Biochemist: The target is a transcriptional regulator from Candidatus Cloacimonadota, with this sequence: MPRIWRKRQERYRLEGQRCKSCGKPIFPKRLVCPYCGGRELEDELMPDTGKIITYTTVYVGPKFMLLETPYIIAVVELENGVRITTQLVDVAPEEVAIGKKVNIVFRKLQEEGKTGVIAYGYKAQLV

The starting minibinder is: GPWQVVAAEFHSANRTIPVRGRVKNDASPEVRGERLIRMHARQLRDAGAFDDEAMSEAVRAHFFVVLTMVFGLSDRTAERIVEKVMREQQ

Folding the sequences together gives this model.
């Protein structure tokens, strides 16, 4: 599930957790470990690099869509094994392949979404 | 008519699955979004996409992004719709 960061301006980092019972990293933050049910979770920053596991290219969308086509949504596996979903930006579809290395970047979402809420979200770029 | 074609390709390590759907501007964004991802989900199921957990994860994530970013639905509404549609494919 995509994560939208609101009101974070000083540091653009993936703030997650690690379960103290099973030791696995967790993103986004939760109340209960999704792997073992443990409730003792400590804060941990996620890596900002990873690789493309899967991706979807949308070529044709309805006129009322807010994203310009073609756009690319990817599942990225971070270096610690955590998987996130985000848009790949600054890339043509033919440049994308499973296994390619990416880094996470943060972008202001206002112009892309026109939501009326000032929001920051993470996206990914090919390295 | 007022139909708009929506076309996408879902990529995994082993294959690419094309999907196509039609959206008519005759209902709420919630109803239109659900109809679209349901059409895509059926095509993906028929292609065997959900036998692969990584592909299933990618599909759920893509549907969520489409519902929130394209159709403007709240996160809560989008999550509920994605869960509903994906459950229908089991």
């Amino acid at each position: 599930m995509p994560r939208i960061w609101r009101k974070r301006q000083e540091r653009y980092r993936l703030e997650g957790q690690r379960c103290k019972s099973c030791g696995k990293p967790i993103f986004p933050k939760r109340l209960v470990c999704p792997y073992c049910g443990g409730r003792e979770l400590e804060d941990e920053l996620m890596p900002d690099t990873g690789k493309i596991i899967t991706y979807t290219t949308v070529y044709v969308g309805p006129k009322f869509m807010l994203l310009e086509t073609p756009y690319i949504i990817a599942v990225v596996e971070l270096e610690n094994g955590v998987r996130i979903t985000t848009q790949l930006v600054d890339v043509a579809p033919e440049e994308v392949a499973i296994g390619k290395k990416v880094n996470i970047v943060f972008r202001k979402l206002q112009e892309e979404g026109k939501t009326g809420v000032i929001a920051y979200g993470y996206k990914a770029q090919l390295v | 008519g007022p139909w708009q074609v929506v076309a996408a390709e879902f990529h995994s390590a082993n294959r690419t699955i094309p999907v196509r759907g039609r959206v008519k501007n005759d209902a709420s964004p919630e109803v239109r979004g659900e109809r679209l991802i349901r059409m895509h989900a059926r095509q993906l199921r028929d292609a065997g996409a959900f036998d692969d957990e990584a592909m299933s994860e990618a599909v759920r994530a893509h549907f969520f992004v489409v519902l929130t970013m394209v159709f403007g639905l709240s996160d809560r509404t989008a999550e509920r719709i994605v869960e509903k549609v994906m459950r229908e494919q089991q």

Structural biologist: All structures and binding effects here are model predictions, so experiments might show something different.

Biochemist: What does V5T+E9I do to the binder in the first round?

Structural biologist: Predicted binding is far weaker, so the starting design remains the running best. Binder E9 pairs backbones with target T57 and both hydrogen-bonds to and rests against target Y59, while binder V5 hardly reaches the target. Isoleucine cannot make that side-chain hydrogen bond, which may matter, but the variant cannot be placed reliably and neither replacement is tested alone.

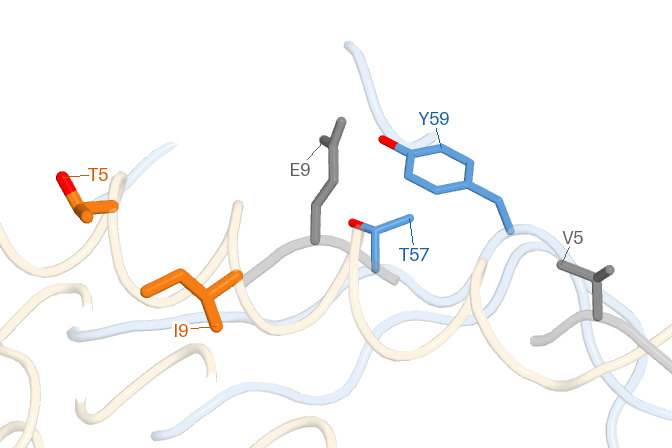
E9I+V5T laid onto the earlier pose near target T57 and Y59, with old side chains gray, new ones orange and target residues blue. In every panel, a dashed line is a polar contact in that particular model; a bond that most other predictions lack is treated as absent in the text.

Biochemist: What about A13P+E53D?

Structural biologist: It ranks better and becomes the running best. In a binder loop, P13 settles against target I98, which alanine only grazed, and binder E57 gains contact with target V75. Binder position 53 makes no lasting contact either way, so proline's nonpolar ring is the likelier contributor.

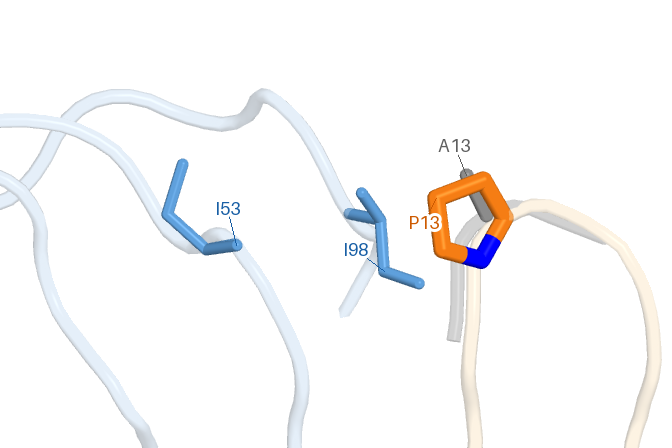
A13P beside target I53 and I98.

Biochemist: And A8S, in the binder's first strand?

Structural biologist: Computed binding is about unchanged, so A8 stays. Serine lies against target V58 just as alanine does. The pose shifts, trading some contacts for others, with no evident benefit from the hydroxyl.

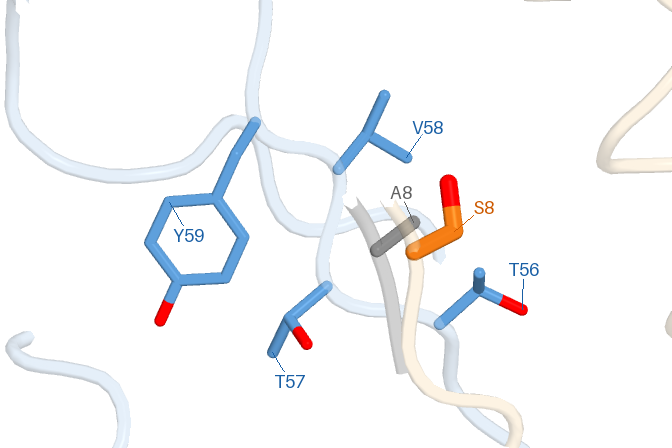
A8S with target T56, T57, V58 and Y59.

Biochemist: How does V5T+R32F fare?

Structural biologist: Predicted binding is stronger, and both replacements carry forward. Binder position 5 touches target V60 before and after. In the binder's first helix, F32 keeps arginine's contact with target F64 and adds target P62. An aromatic ring plausibly suits that nonpolar loop better than a charged side chain, though this round cannot divide the credit.

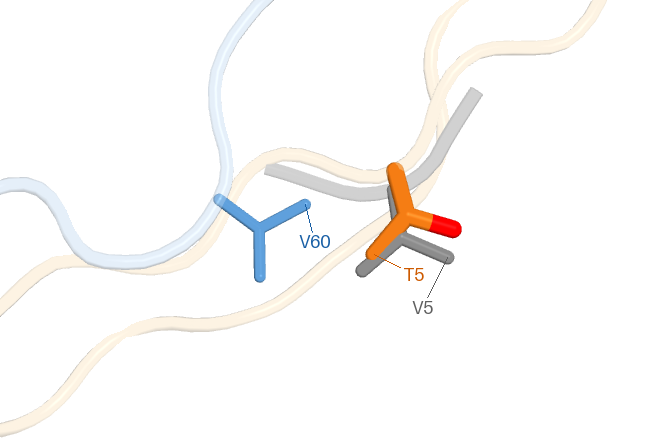
V5T next to target V60.

Biochemist: What happens with A7T+H11K?

Structural biologist: Computed binding goes down sharply, and the pair is dropped. Both positions keep their backbone pairing, but binder T7 loses alanine's packing against target V60. Binder K11 still lies along target Y55, without histidine's additional hydrogen bond to it. Either loss could contribute, so backbone pairing alone seems insufficient.

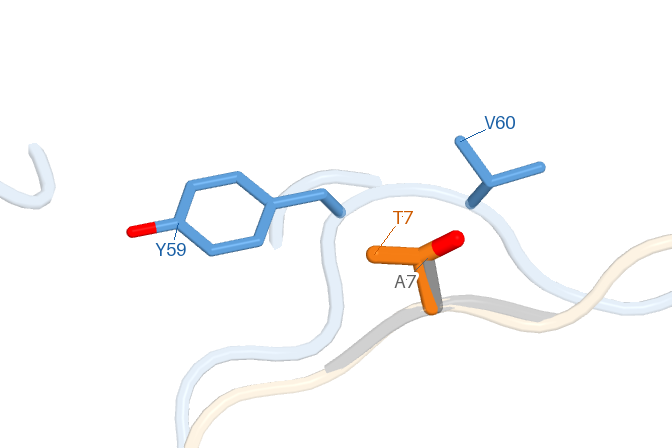
A7T alongside target Y59 and V60.

Biochemist: And H62F, in the binder's second helix?

Structural biologist: This design is more likely to bind, by the model, and becomes the running best. Histidine meets only target T56, whereas phenylalanine also reaches target V58 and I73. The larger, nonpolar ring probably covers this hydrophobic patch on the target's strands more fully.

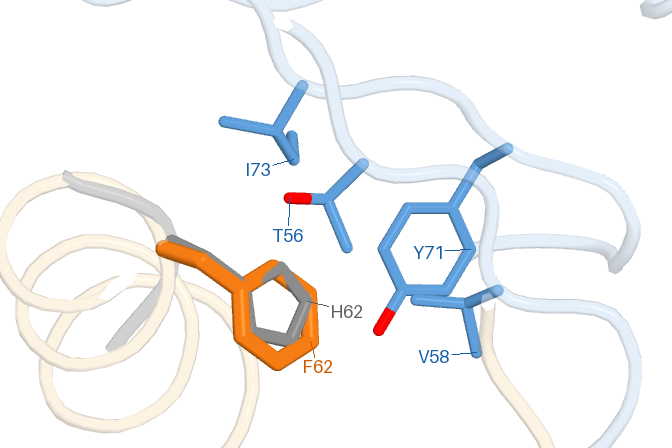
H62F among target T56, V58, Y71 and I73.

Biochemist: What comes of T5V+A7E?

Structural biologist: It ranks about the same and is not kept. Both binder positions still touch target V60, and E7 preserves the backbone bonds to target Y59 and V60. Those bonds need no particular side chain, which may explain the tolerance.

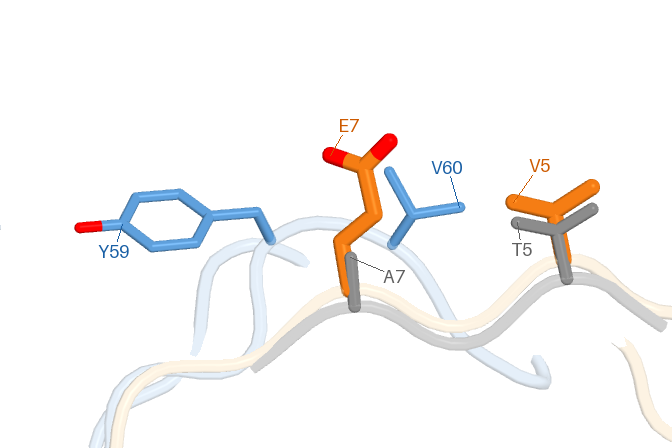
A7E+T5V near target Y59 and V60.

Biochemist: How about L36Y+E57D?

Structural biologist: That is expected to hurt, so the running best stands. Binder Y36 loses leucine's contact with target P62. Binder D57 gives up glutamate's salt bridge to target R83 and only brushes target V75, perhaps because aspartate is one carbon shorter. The pose also shifts, and either replacement could be responsible.

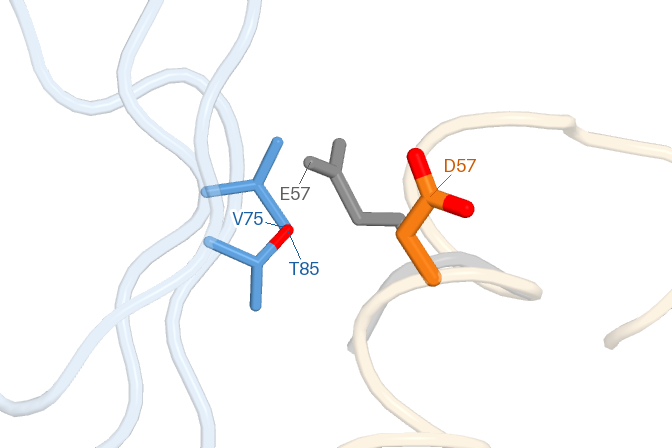
E57D near target V75 and T85, with the old binder laid onto the new pose.

Biochemist: What does F71I do?

Structural biologist: Predicted binding holds roughly steady, and F71 stays. The binder's ring rests on target P62, while isoleucine merely skims target L66. Nearby contacts rearrange, and the ring's contact appears dispensable.

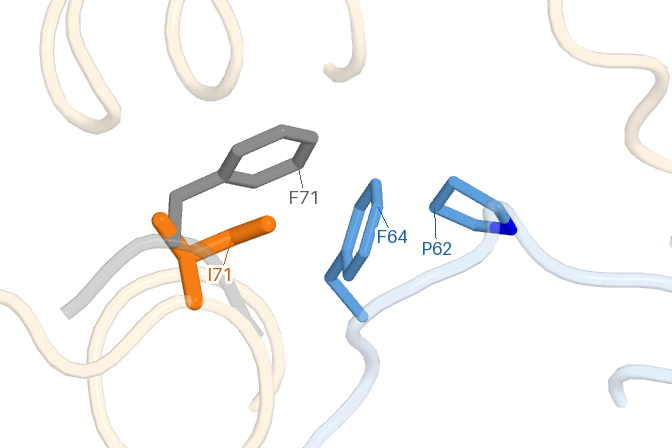
F71I with target P62 and F64.

Biochemist: And V6M+A7P?

Structural biologist: It ranks worse and is set aside. Binder M6 reaches target V58, P62 and M65, more than valine does, but binder P7 loses the backbone bonds to target Y59 and V60. Proline has no amide hydrogen to donate and fits strands poorly, so the broken pairing probably outweighs the added packing.

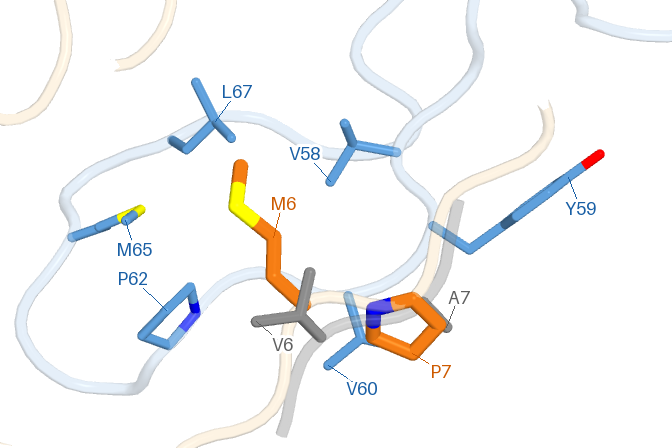
A7P+V6M amid target V58, Y59, V60, P62, M65 and L67.

Biochemist: What about A7W?

Structural biologist: There is little change in computed binding, so alanine remains. Tryptophan retains the backbone bonds and the contact with target V60, and also leans on target Y59. There seems to be room for bulk here, but no clear reward.

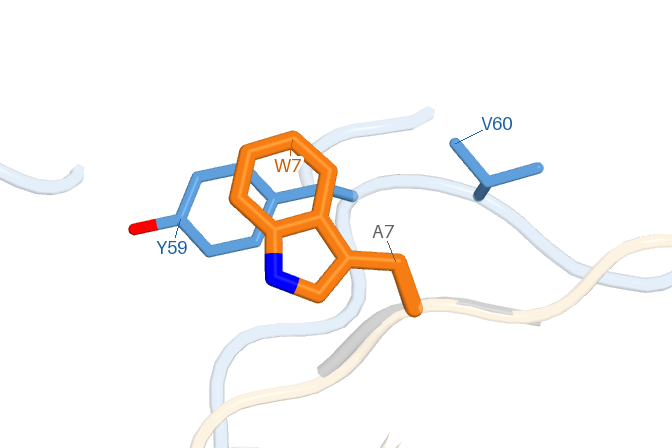
A7W beside target Y59 and V60.

Biochemist: How does V6G turn out?

Structural biologist: The binder is less likely to bind, by the model, and V6 is retained. Both residues make only glancing contact with the target, so the contacts do not explain it. One possibility is that valine steadies the binder's strand, while flexible glycine loosens it.

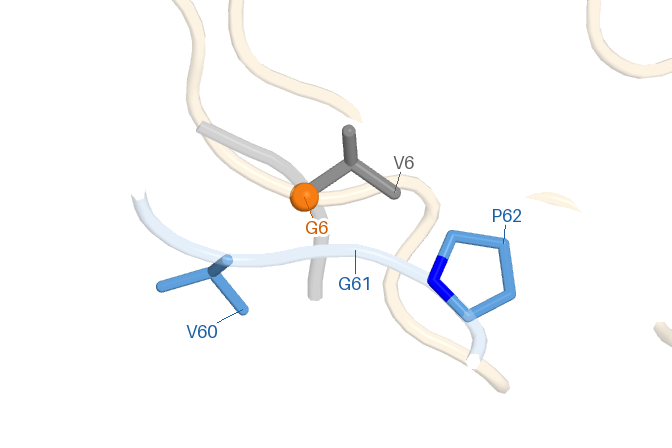
V6G near target V60, G61 and P62.

Biochemist: What is the result for Q4I+A7S?

Structural biologist: It ranks about level, leaving the running best in place. Binder I4 loses glutamine's hydrogen bond to the backbone of target G61, and binder S7 pairs with target Y59 but no longer V60. Binder T5 gains a backbone bond to target G61, which may compensate. Binder E9 also loses its side-chain contacts with target Y59, so those are apparently not essential.

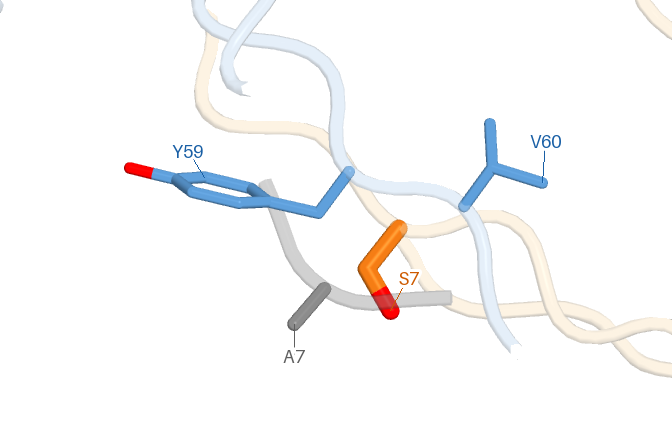
A7S with target Y59 and V60.

Biochemist: And Q4I+A8Q?

Structural biologist: Predicted binding is weaker, so neither is adopted. Binder Q8 still touches target V58 and adds a hydrogen bond to target T56, but the pose shifts and binder A7 loses its bond and packing with target V60. Since Q4I is tolerated alongside A7S, I suspect glutamine is too large for position 8.

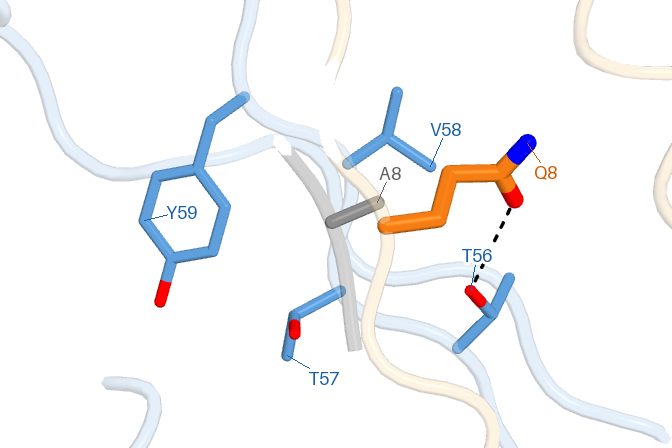
A8Q alongside target T56, T57, V58 and Y59.

Biochemist: What about Q4I+A7T?

Structural biologist: It is expected to make little difference and is not carried forward. Binder I4 now touches target F64, while the strand's backbone bonds rearrange as with Q4I+A7S. Tolerance of T7 here points toward H11K in the earlier large drop, although the surrounding sequence differs.

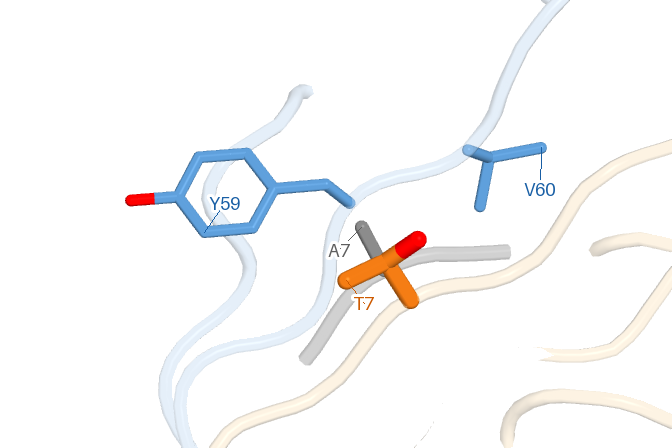
A7T next to target Y59 and V60.

Biochemist: How does A7I+S12F compare?

Structural biologist: The two designs rank about equally, so the running best stays. Binder I7 keeps the backbone pairing and lies against target Y59 and V60, and binder F12 meets target T54. Those gains may be offset elsewhere, since binder E57 loses its salt bridge to target R83.

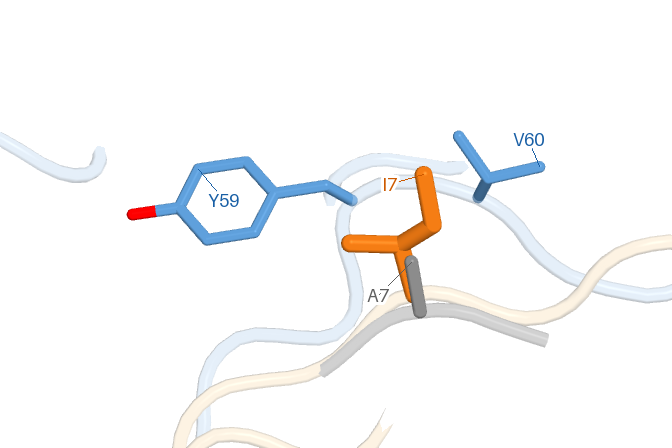
A7I near target Y59 and V60.

Biochemist: What does A61E bring?

Structural biologist: Computed binding hardly moves, and A61 is kept. Glutamate maintains the contact with target T85, hydrogen-bonds to it and reaches target V75. The cost of drawing a charged group away from water may cancel those additions.

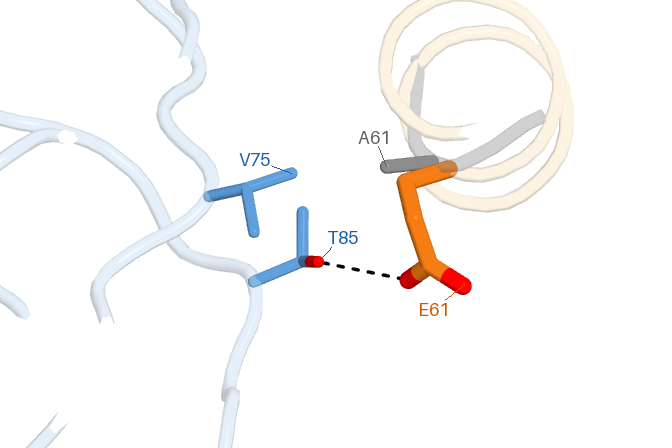
A61E beside target V75 and T85.

Biochemist: And E9L+F62V?

Structural biologist: It ranks far worse and is discarded. No dependable pose emerges, so I can only reason from the old contacts. Leucine cannot reproduce binder E9's hydrogen bond to target Y59, and valine is probably too small to span target T56, V58 and I73 as binder F62 does. Their separate effects are unknown.

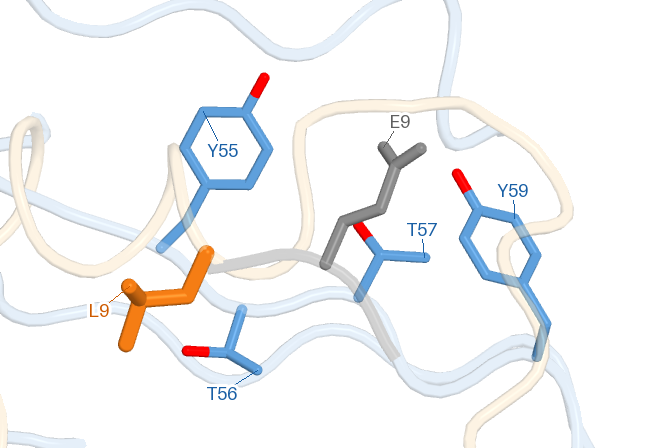
E9L laid onto the earlier pose, with target Y55, T56, T57 and Y59.

Biochemist: What happens with S12G+A61G?

Structural biologist: Predicted binding is much the same, and neither replacement is taken up. Binder position 12 only grazes target T54 and I98 either way, while binder G61 largely loses alanine's contact with target T85. Both side chains seem to contribute little.

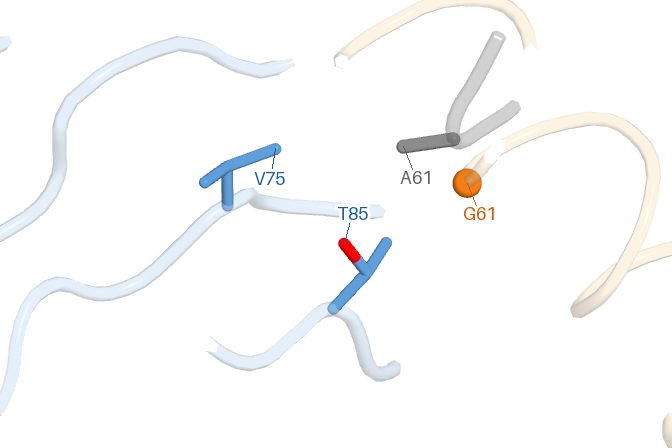
A61G with target V75 and T85.

Biochemist: Which design is best overall?

Structural biologist: The one carrying V5T+A13P+R32F+E53D+H62F. It ranks far better than the start, and its interface is confidently predicted: GPWQTVAAEFHSPNRTIPVRGRVKNDASPEVFGERLIRMHARQLRDAGAFDDDAMSEAVRAFFFVVLTMVFGLSDRTAERIVEKVMREQQ

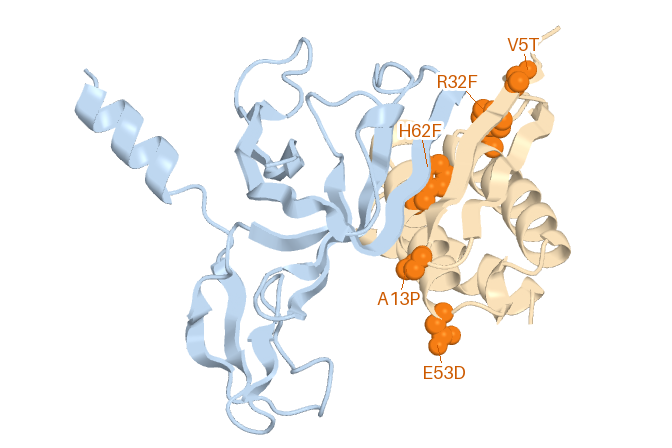
The final complex, with the target pale blue, the binder pale orange and side chains that differ from the start as orange spheres.

Biochemist: So what does this target want from a binder?

Structural biologist: The predictions favor a binder strand whose positions 7, 9 and 11 pair backbones with target Y55, T57, Y59 and V60. Binder position 7 accepts small, bulky or charged side chains, but proline is best avoided. The binder does well with valine rather than glycine at 6 and a small residue at 8. Its E9 and H11 are worth keeping, though the large predicted losses there all involve paired replacements.

Beside that strand, the clearest single gain is phenylalanine at binder position 62, covering target T56, V58 and I73. The predictions also lean toward binder P13 against target I98, L36 against target P62, and E57, long enough to reach target R83, each on evidence from paired replacements. Binder F32 arrives in a favorable pair too, although its contacts do not persist in the final pose. Extra contacts at binder positions 7, 12 and 61 bring no clear predicted gain, so the priorities are intact strand pairing and nonpolar cover for the neighboring patch.